Target, the LigA subunit domain-containing protein of an extradiol ring-cleavage dioxygenase (LigAB) from a Chloroflexota bacterium: MSYQALEMLVGEAIIDREFRTRLLNGQRPYILQQYDLTPEERRMLLSIQANSLEEFAGRIYQWLQTQAHPGGATPWLAA

Starting binder, a nanobody (VHH): QVQLVESGGGLVQAGGSLRLSCAASGLVSGIIKMGWFRQAPGKEREFVAAIGLLGRTNYADSVKGRFTISRDNSKNTQYLQMNSLKPEDTAVYYCAAARLNRPRRSLVLDYWGQGTQVTVSS

The predicted pose of the binder on its target:
């Protein structure tokens, strides 16, 4: 599951203003290359039209609500 | 640095309910996941529940269907609603938070609260 990759992407955008700007402009495809995303997740992220991080993250949240509930007990962290 | 403060623990009869709270303060913008671990006397600390930045939840099998974790990002606070409590749920419950390790694009579980005692009597 690459849900954790989505969380890390949004988390980076919260703490790094330059990264956030690139994520919200035409540099998004290059930003996404750094993350282990499924083709479906990559297409979804590239389709988002948003002018703020809040709007961008909200679109991700909405997309996640349409996904099947993965029942896997992913380890909290690699520890 | 981040400080985590738990509240809401106590004594409850089996079948009862408790709601734990954990408030985060300090440099909270780097927190990606928050959650709960618990440790019973003589046992290793075990995972209970977690909630991520995007709202996805994970639960230990032993608590699924009985416990619900939630997060209020505006208050940097997470909650654990514990229903249908059993004596085996007796433990010290620790709030925990994972931060983003930016160079490695990974999560690190660095922040822990002091713990709150939950005791479930039969």
């Amino acid at each position: 599951m690459s849900y954790q990759a989505l969380e890390m992407l949004v988390g980076e955008a919260i703490i790094d203003r330059e990264f956030r700007t690139r994520l919200l402009n035409g540099q998004r495809p290059y930003i996404l290359q750094q993350y282990d995303l499924t083709p479906e997740e990559r297409r979804m992220l590239l389709s988002i039209q948003a002018n703020s991080l809040e709007e961008f993250a909200g679109r991700i949240y909405q997309w996640l609500q349409t996904q099947a509930h993965p029942g896997g007990a992913t380890p909290w962290l690699a520890a | 640095q981040v400080q985590l403060v738990e509240s809401g623990g106590g004594l409850v009869q089996a079948g009862g309910s408790l709601r734990l709270s954990c408030a985060a303060s300090g440099l909270v913008s780097g927190i990606i996941k928050m959650g709960w671990f618990r440790q019973a006397p003589g046992k290793e600390r075990e995972f209970v529940a977690a909630i991520g930045l995007l709202g996805r939840t994970n639960y230990a099998d032993s608590v699924k269907g009985r416990f619900t974790i939630s997060r209020d990002n505006s208050k940097n606070t997470q909650y654990l609603q514990m229903n249908s409590l059993k004596p085996e749920d007796t433990a010290v419950y620790y709030c925990a938070a994972a931060r983003l390790n930016r160079p490695r694009r990974s999560l690190v579980l660095d922040y822990w609260g002091q713990g709150t005692q939950v005791t479930v009597s039969s």

The site includes a helical stretch of the target running from Y3 to I15, where hydrophobic side chains lie among the acidic E7 and E12, and a segment near the C terminus that includes P70, W76 and L77. The nanobody meets it with all three CDR loops and part of its framework. Residues are numbered sequentially along each chain, not by an antibody scheme.

Every structure and every change in binding described here is predicted, not measured. Each design is made from, and compared with, the best one so far, called the template.

## Design 1: positions 32, 105 and 109

Our model estimates that I to F at position 32, R to E at position 105 and L to G at position 109 together diminish binding. In the template, I32 rests on target E7 and G11, R105 on Q34 and Y35, and L109 on W76 and L77. The variant has no reliable pose. Stripping away the leucine's hydrophobic surface may hurt, but no mutation is tested alone.

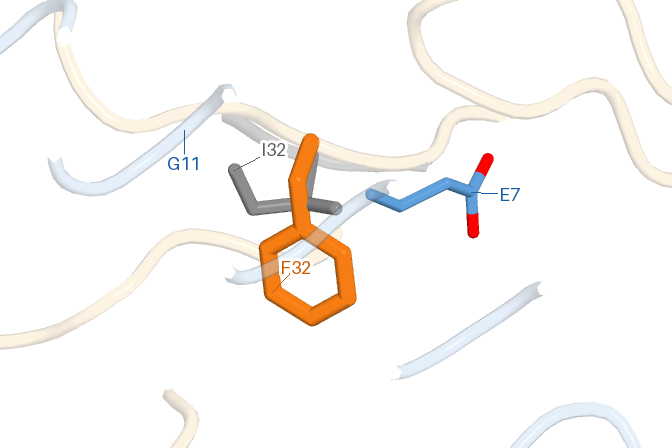
I to F at position 32 near target E7 and G11, laid onto the template's pose, with the old side chain gray, the new one orange and target residues blue. These views use one predicted model apiece and draw its polar contacts as dashes; the text counts only contacts that most of the models share.

## Design 2: positions 56, 100 and 102

Changing R to E at position 56, L to I at position 100 and R to G at position 102 decreases the binder's predicted affinity. The model cannot place it with confidence. In the template, R56 lies against target Y3 and P70, L100 against M8 and E12, and R102 forms salt bridges with E12 and D16. Glycine cannot pair with those acids, which is one plausible cost.

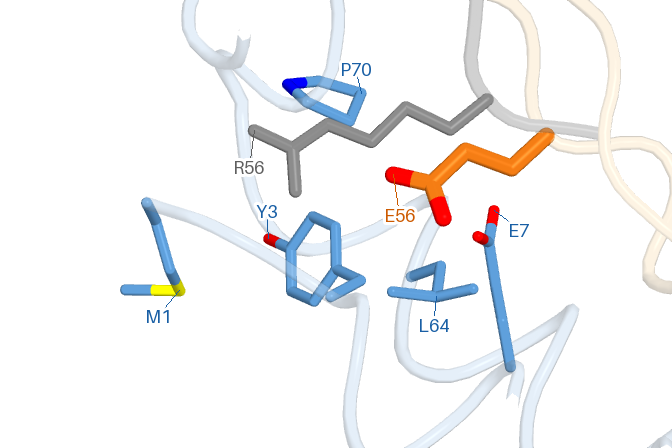
R to E at position 56, with target Y3, E7, L64 and P70.

## Design 3: positions 30, 52 and 58

After G to I at position 30, G to Y at position 52 and N to S at position 58, modelled binding is worse than the template's. The original residues only graze the target: G30 at I15, G52 at Y3 and E7, and N58 at G72 and T74. No dependable pose emerges, perhaps because large side chains do not fit where the glycines sit.

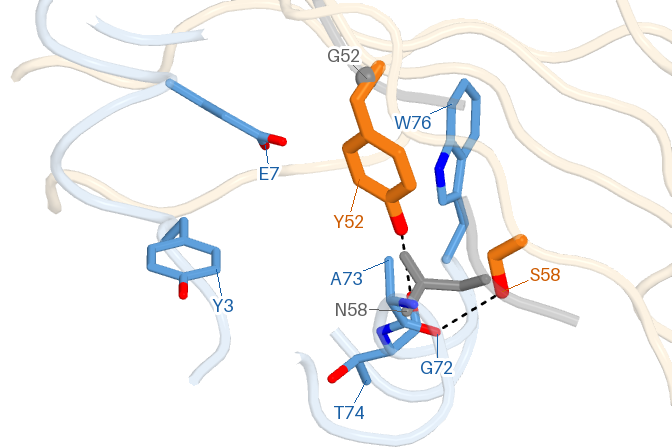
G to Y at position 52 and N to S at position 58, with target Y3, E7, G72, T74 and W76.

## Design 4: positions 54 and 58

For L to Y at position 54 with N to S at position 58, the computed result is weaker binding. L54, in CDR2, nestles among target Y3, L6, E7 and L64. A tyrosine hydroxyl could be hard to satisfy in this largely hydrophobic setting, but the pose is uncertain and the serine may also contribute.

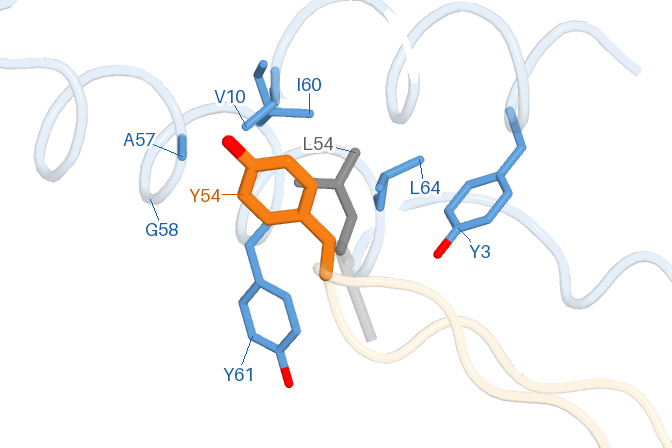
L to Y at position 54, laid onto the template's pose, with target Y3, V10, I60, Y61 and L64.

## Design 5: position 53

The prediction labels L to Y at position 53 affinity-reducing. The binder's L53 lies on target V10 and I14, and its backbone hydrogen-bonds to E7. This mutation alone leaves the binder without a trustworthy pose, suggesting that the spot suits a compact aliphatic side chain better than a long, polar-tipped ring.

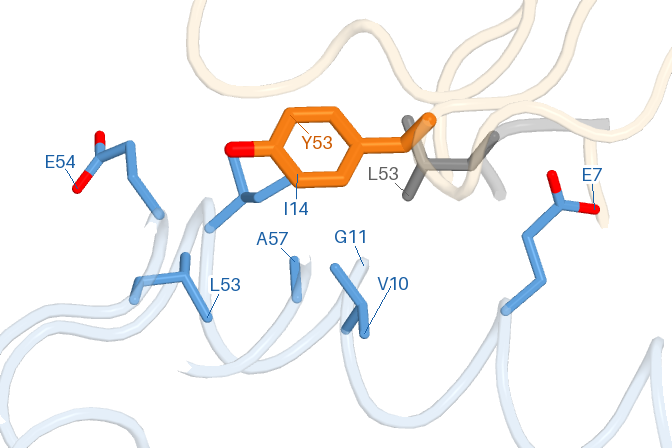
L to Y at binder position 53, with target E7, V10, G11 and I14.

## Design 6: position 35

Our model estimates that G to N at position 35 leaves binding about the same. G35 just brushes target W76, and the asparagine finds no lasting partner. The pose shifts, with binder K33 losing its packing against E7 and W76, and F47 leaving W76. These contacts do not explain the even result, and the template stays.

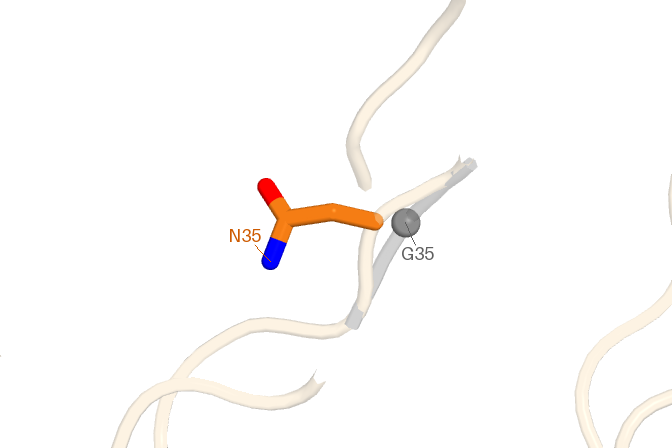
G to N at position 35, with the old binder laid onto the new pose and no target residue close enough to draw.

## Design 7: positions 51, 54 and 56

Within CDR2, changing I to F at position 51, L to E at position 54 and R to M at position 56 decreases expected affinity. No convincing pose is found. I51 has little contact with the target, whereas L54 and R56 both lean on Y3. Putting a carboxylate beside target L6, L64 and the acidic E7 is a likely liability, though its effect is not isolated.

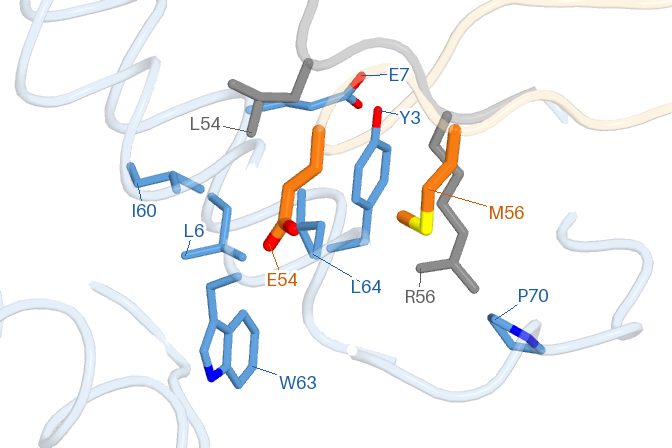
L to E at position 54 and R to M at position 56, laid onto the template's pose, with target Y3, L6, E7, L64 and P70.

## Design 8: position 33

Predicted binding after K to E at position 33 is better than the template's. Charge alone would suggest the opposite, since this CDR1 mutation trades a salt bridge with target E7 for a nearby like charge. However, the pose shifts, and E33 hydrogen-bonds to the backbone of W76 and L77 while packing against them and P75. Binder F47 and A50 also reach P75, and I32 moves from E7 and G11 to W76.

A carboxylate is a good acceptor for backbone NH groups, and these bonds probably outweigh the repulsion. This design becomes the template.

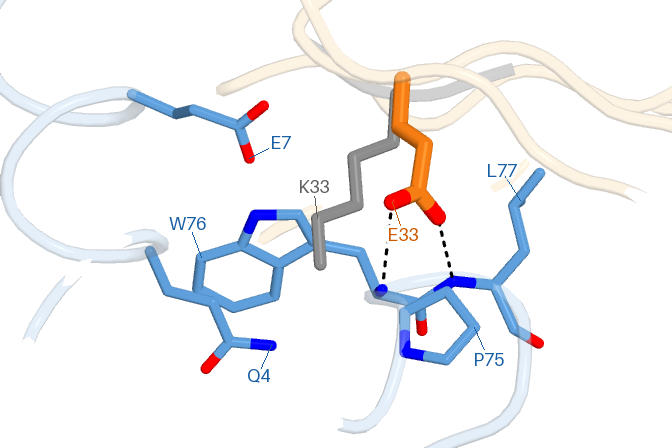
K to E at position 33, with target E7, P75, W76 and L77.

## Design 9: position 33 again

For E to W at position 33, the model computes much weaker binding. It finds no reliable pose. Tryptophan cannot accept the hydrogen bonds that glutamate takes from the target's W76 and L77 backbone, and its rigid ring may crowd a space that holds the slimmer lysine or glutamate. E33 stays.

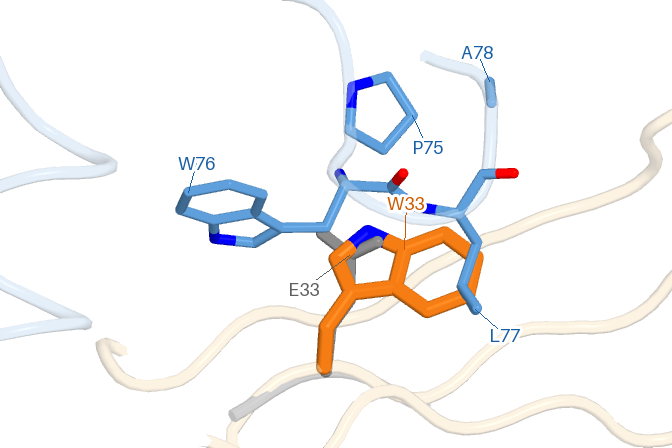
E to W at position 33, laid onto the template's pose, with target P75, W76, L77 and A78.

## Design 10: position 99

R to S at position 99 is predicted to be affinity-reducing. Neither side chain holds a steady contact with the target, so the effect appears indirect. Binder I32 returns from W76 to E7 and G11, and R102 gains a salt bridge with E12, while A96 loses L77 and L100 loses G11. R99 may help shape CDR3, but these exchanges do not clearly explain the result.

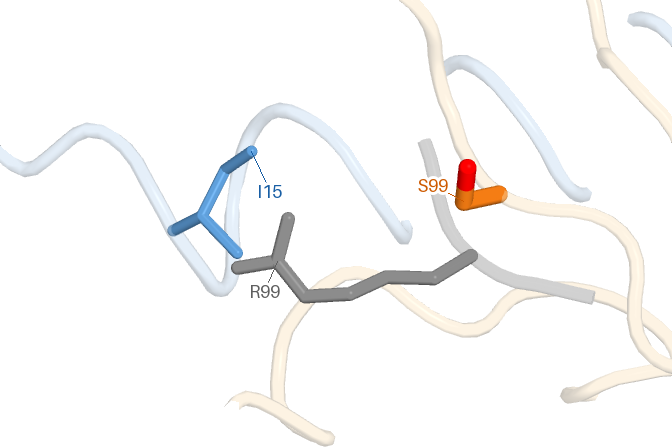
R to S at position 99, with target I15.

## Design 11: positions 56 and 58

Our model estimates that R to I at position 56 with N to D at position 58 boosts binding. R56 had hydrogen bonds with target Y3 and P70, whereas the isoleucine packs against Y3, L64, A73 and T74. The aspartate keeps the asparagine's contact with P75, reaches A78 and hydrogen-bonds to T74. Elsewhere, binder A50 gains L77 while F47 loses P75.

A branched hydrophobic residue and a short hydrogen-bond acceptor seem to suit this target loop, though their shares cannot be separated. Both enter the template.

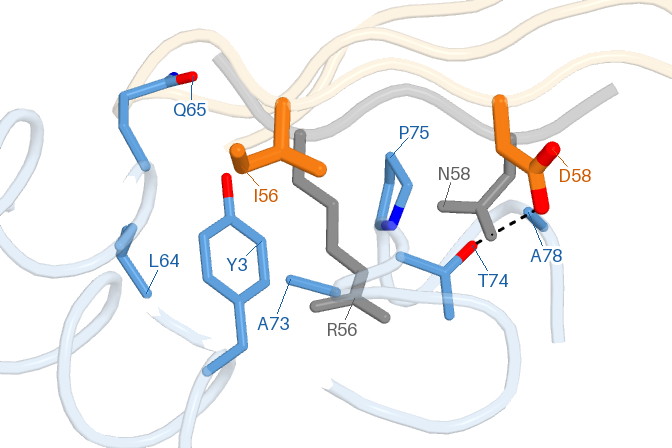
R to I at position 56 and N to D at position 58, with target Y3, L64, A73, T74, P75 and A78.

## Design 12: positions 30, 54 and 100

Changing G to S at position 30, L to F at position 54 and L to Y at position 100 scarcely alters predicted affinity. F54 keeps the leucine's partners, extends to target A57, I60 and Y61, and makes a backbone hydrogen bond to Y3. Y100 adds G11, I15 and a hydrogen bond to E12, while S30 makes no steady contact.

Binder L53 meanwhile loses I14, and R105 loses Q34 and Y35, which may cancel the gains. The template is unchanged.

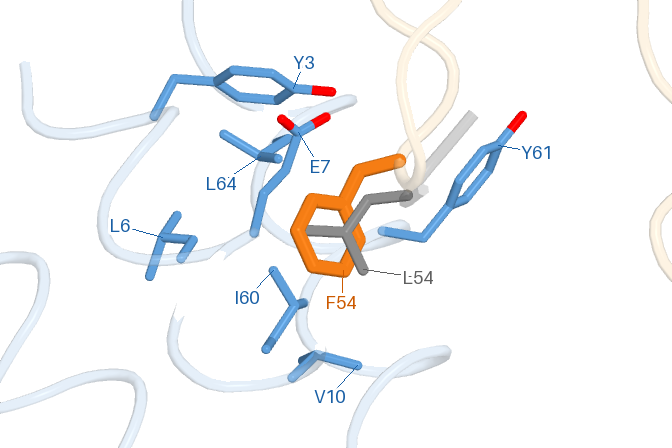
L to F at position 54, with target Y3, L6, V10, I60, Y61 and L64.

## Design 13: position 100

With only L to Y at position 100, modelled binding is worse than the template's. The tyrosine keeps target M8 and E12, reaches I15 and hydrogen-bonds to E12, but binder R105 loses Y35. Added contacts evidently need not improve the prediction. The comparison suggests that the other mutations in design 12 offset a cost of Y100.

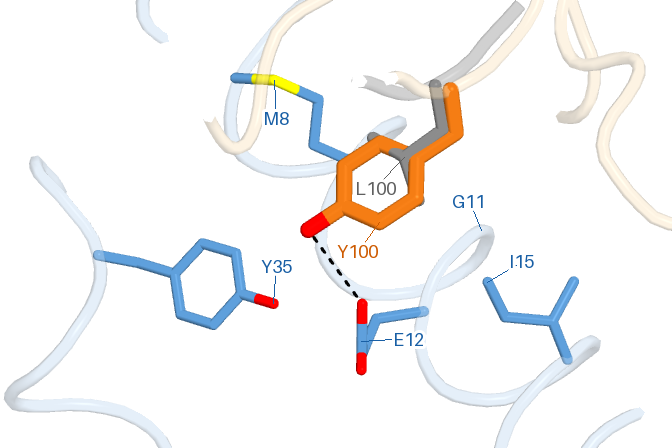
L to Y at position 100, with target M8, G11, E12, I15 and Y35.

## Design 14: positions 50 and 51

For A to W at position 50 with I to W at position 51, computed binding is far weaker. The small A50 sits directly against target P75 and L77, with I51 at the fringe of P75. The variant cannot be placed confidently. Adjacent tryptophans probably overfill this space or disturb the base of CDR2.

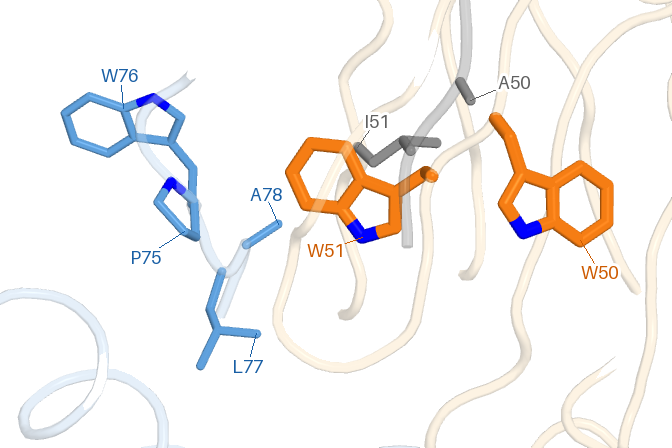
A to W at position 50 and I to W at position 51, with target P75, W76, L77 and A78.

## Design 15: position 58

The model classes D to Q at position 58 as affinity-reducing. Glutamine loses the hydrogen bond to target T74 and the packing on P75 and A78, and merely skims G71 through T74. The longer, neutral side chain seems to fit this loop less well, so D58 stays.

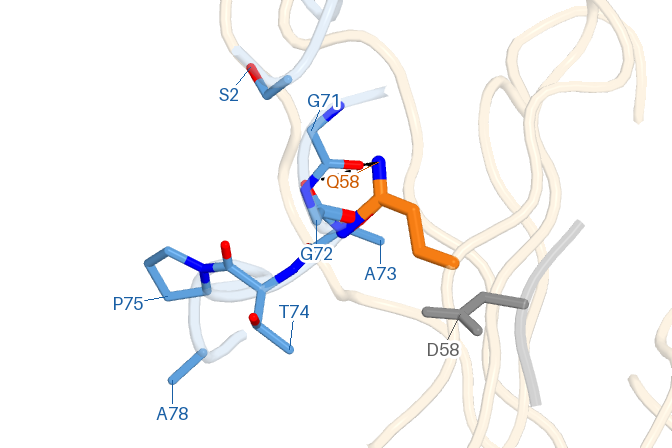
D to Q at position 58, with target G71 through P75 and A78.

## Design 16: positions 54, 58 and 100

Our model estimates that L to F at position 54, D to N at position 58 and L to Y at position 100 leave binding essentially unchanged. F54 and Y100 repeat their contacts from design 12, and binder L53 and R105 lose the same partners. N58 packs against target T74, P75 and A78 but lacks the hydrogen bond to T74, a loss that may offset gains elsewhere. The template stays.

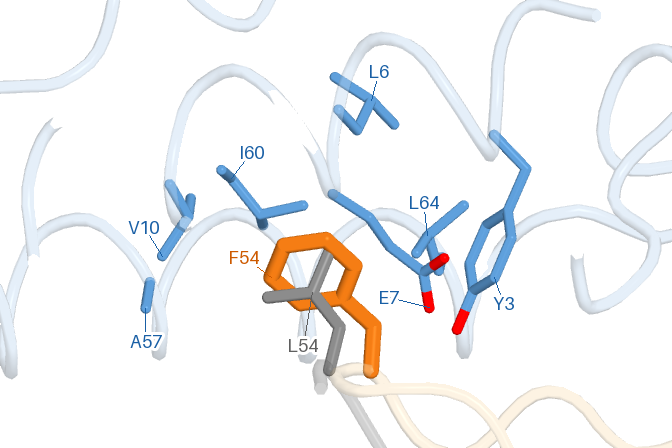
L to F at position 54, with target Y3, L6, V10, A57, I60 and L64.

## Design 17: positions 54, 100 and 106

Changing L to F at position 54, L to Y at position 100 and S to T at position 106 increases predicted affinity. F54 again reaches target A57, I60 and Y61, and Y100 hydrogen-bonds to E12. Binder L53 gains a backbone hydrogen bond to Y3 and R102 packs on D16, although the contacts with I14, Q34 and Y35 are again lost.

Where S106 grazes target M8, T106 also brushes W76, too little to explain the improvement. Unlike designs 12 and 16, this one keeps both G30 and D58, so the threonine cannot take sole credit. All three mutations are carried forward.

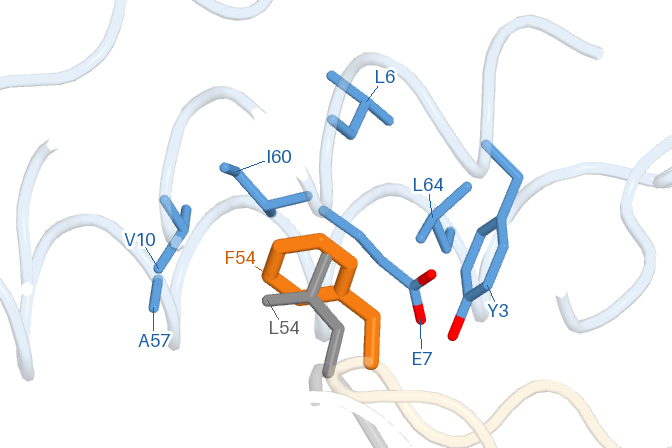
L to F at position 54, with target Y3, L6, E7, V10, A57, I60 and L64.

## Design 18: position 54

Expected binding after F to W at position 54 is on par with the template's. The indole keeps most of the phenyl ring's partners, exchanging packing on target A57 for a hydrogen bond to its backbone, and binder T106 settles against M8. The pocket apparently accepts a larger ring without rewarding it, which also argues against size alone explaining design 4. F54 stays.

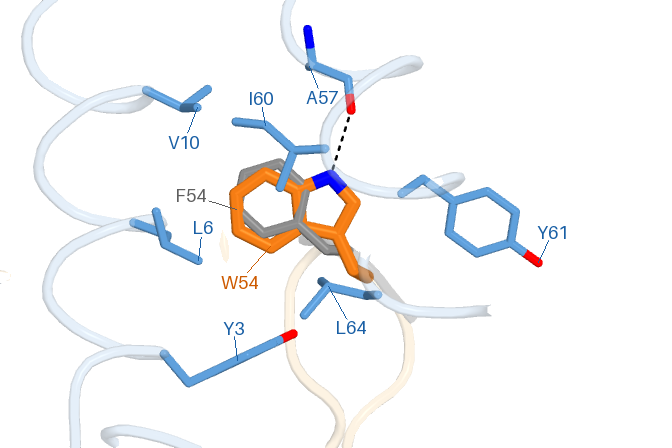
F to W at position 54, with target Y3, L6, V10, A57, I60, Y61 and L64.

## Design 19: positions 35, 57 and 109

For G to T at position 35, T to N at position 57 and L to P at position 109, the model computes much weaker binding. No credible pose remains. Binder G35 and T57 only skim the target, at L77 and P75, while L109 packs against W76 and L77. Proline could disrupt that packing and distort CDR3, though the other mutations may contribute.

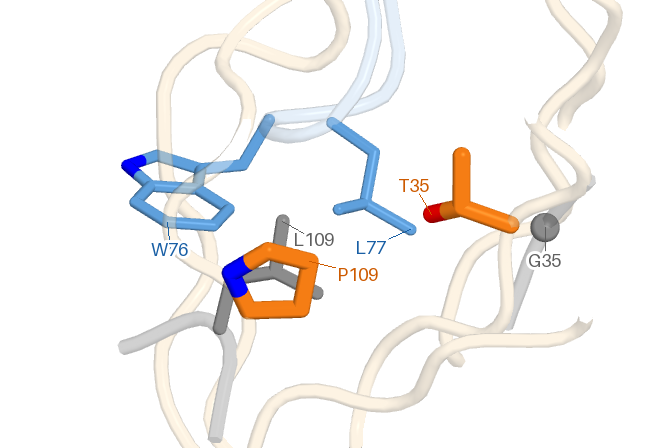
L to P at position 109 and G to T at position 35, laid onto the template's pose, with target W76 and L77.

## What the target wants

Design 17 is the best overall, with a confidently modelled interface and far better predicted binding than the starting nanobody. It carries E33, F54, I56, D58, Y100 and T106.

Final sequence: QVQLVESGGGLVQAGGSLRLSCAASGLVSGIIEMGWFRQAPGKEREFVAAIGLFGITDYADSVKGRFTISRDNSKNTQYLQMNSLKPEDTAVYYCAAARYNRPRRTLVLDYWGQGTQVTVSS

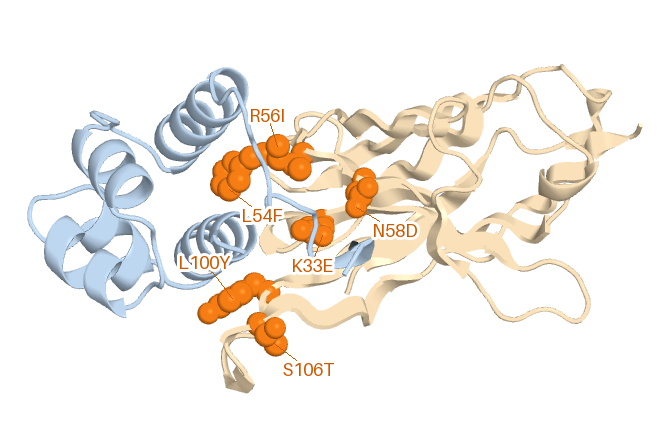
The final complex, with the target pale blue, the binder pale orange and side chains that differ from the start as orange spheres.

Along the target's T74 to A78 segment, the predictions favor well-placed hydrogen-bond acceptors: glutamate at binder position 33 for the W76 and L77 backbone, even with E7 nearby, and aspartate at 58 for T74. Binder F47, A50, A98, L107 and L109 supply the surrounding hydrophobic packing.

On the helical face, they favor leucine at 53 against target V10, a hydrophobic residue such as phenylalanine or tryptophan at 54 in the pocket lined by Y3, L6, I60, Y61 and L64, and isoleucine at 56 when paired with D58. Binder R102 meets the acidic E12 and D16. Y100 hydrogen-bonds to E12, but it and T106 are supported only in combination with F54.

The predictions disfavor tryptophan at 33, tyrosine at 53, glutamine at 58, serine at 99 and tyrosine at 100 on its own. With less certainty, because the mutations come in groups, they also argue against bulk at 50 to 52, tyrosine or glutamate at 54, loss of the arginine at 102, and glycine or proline at 109.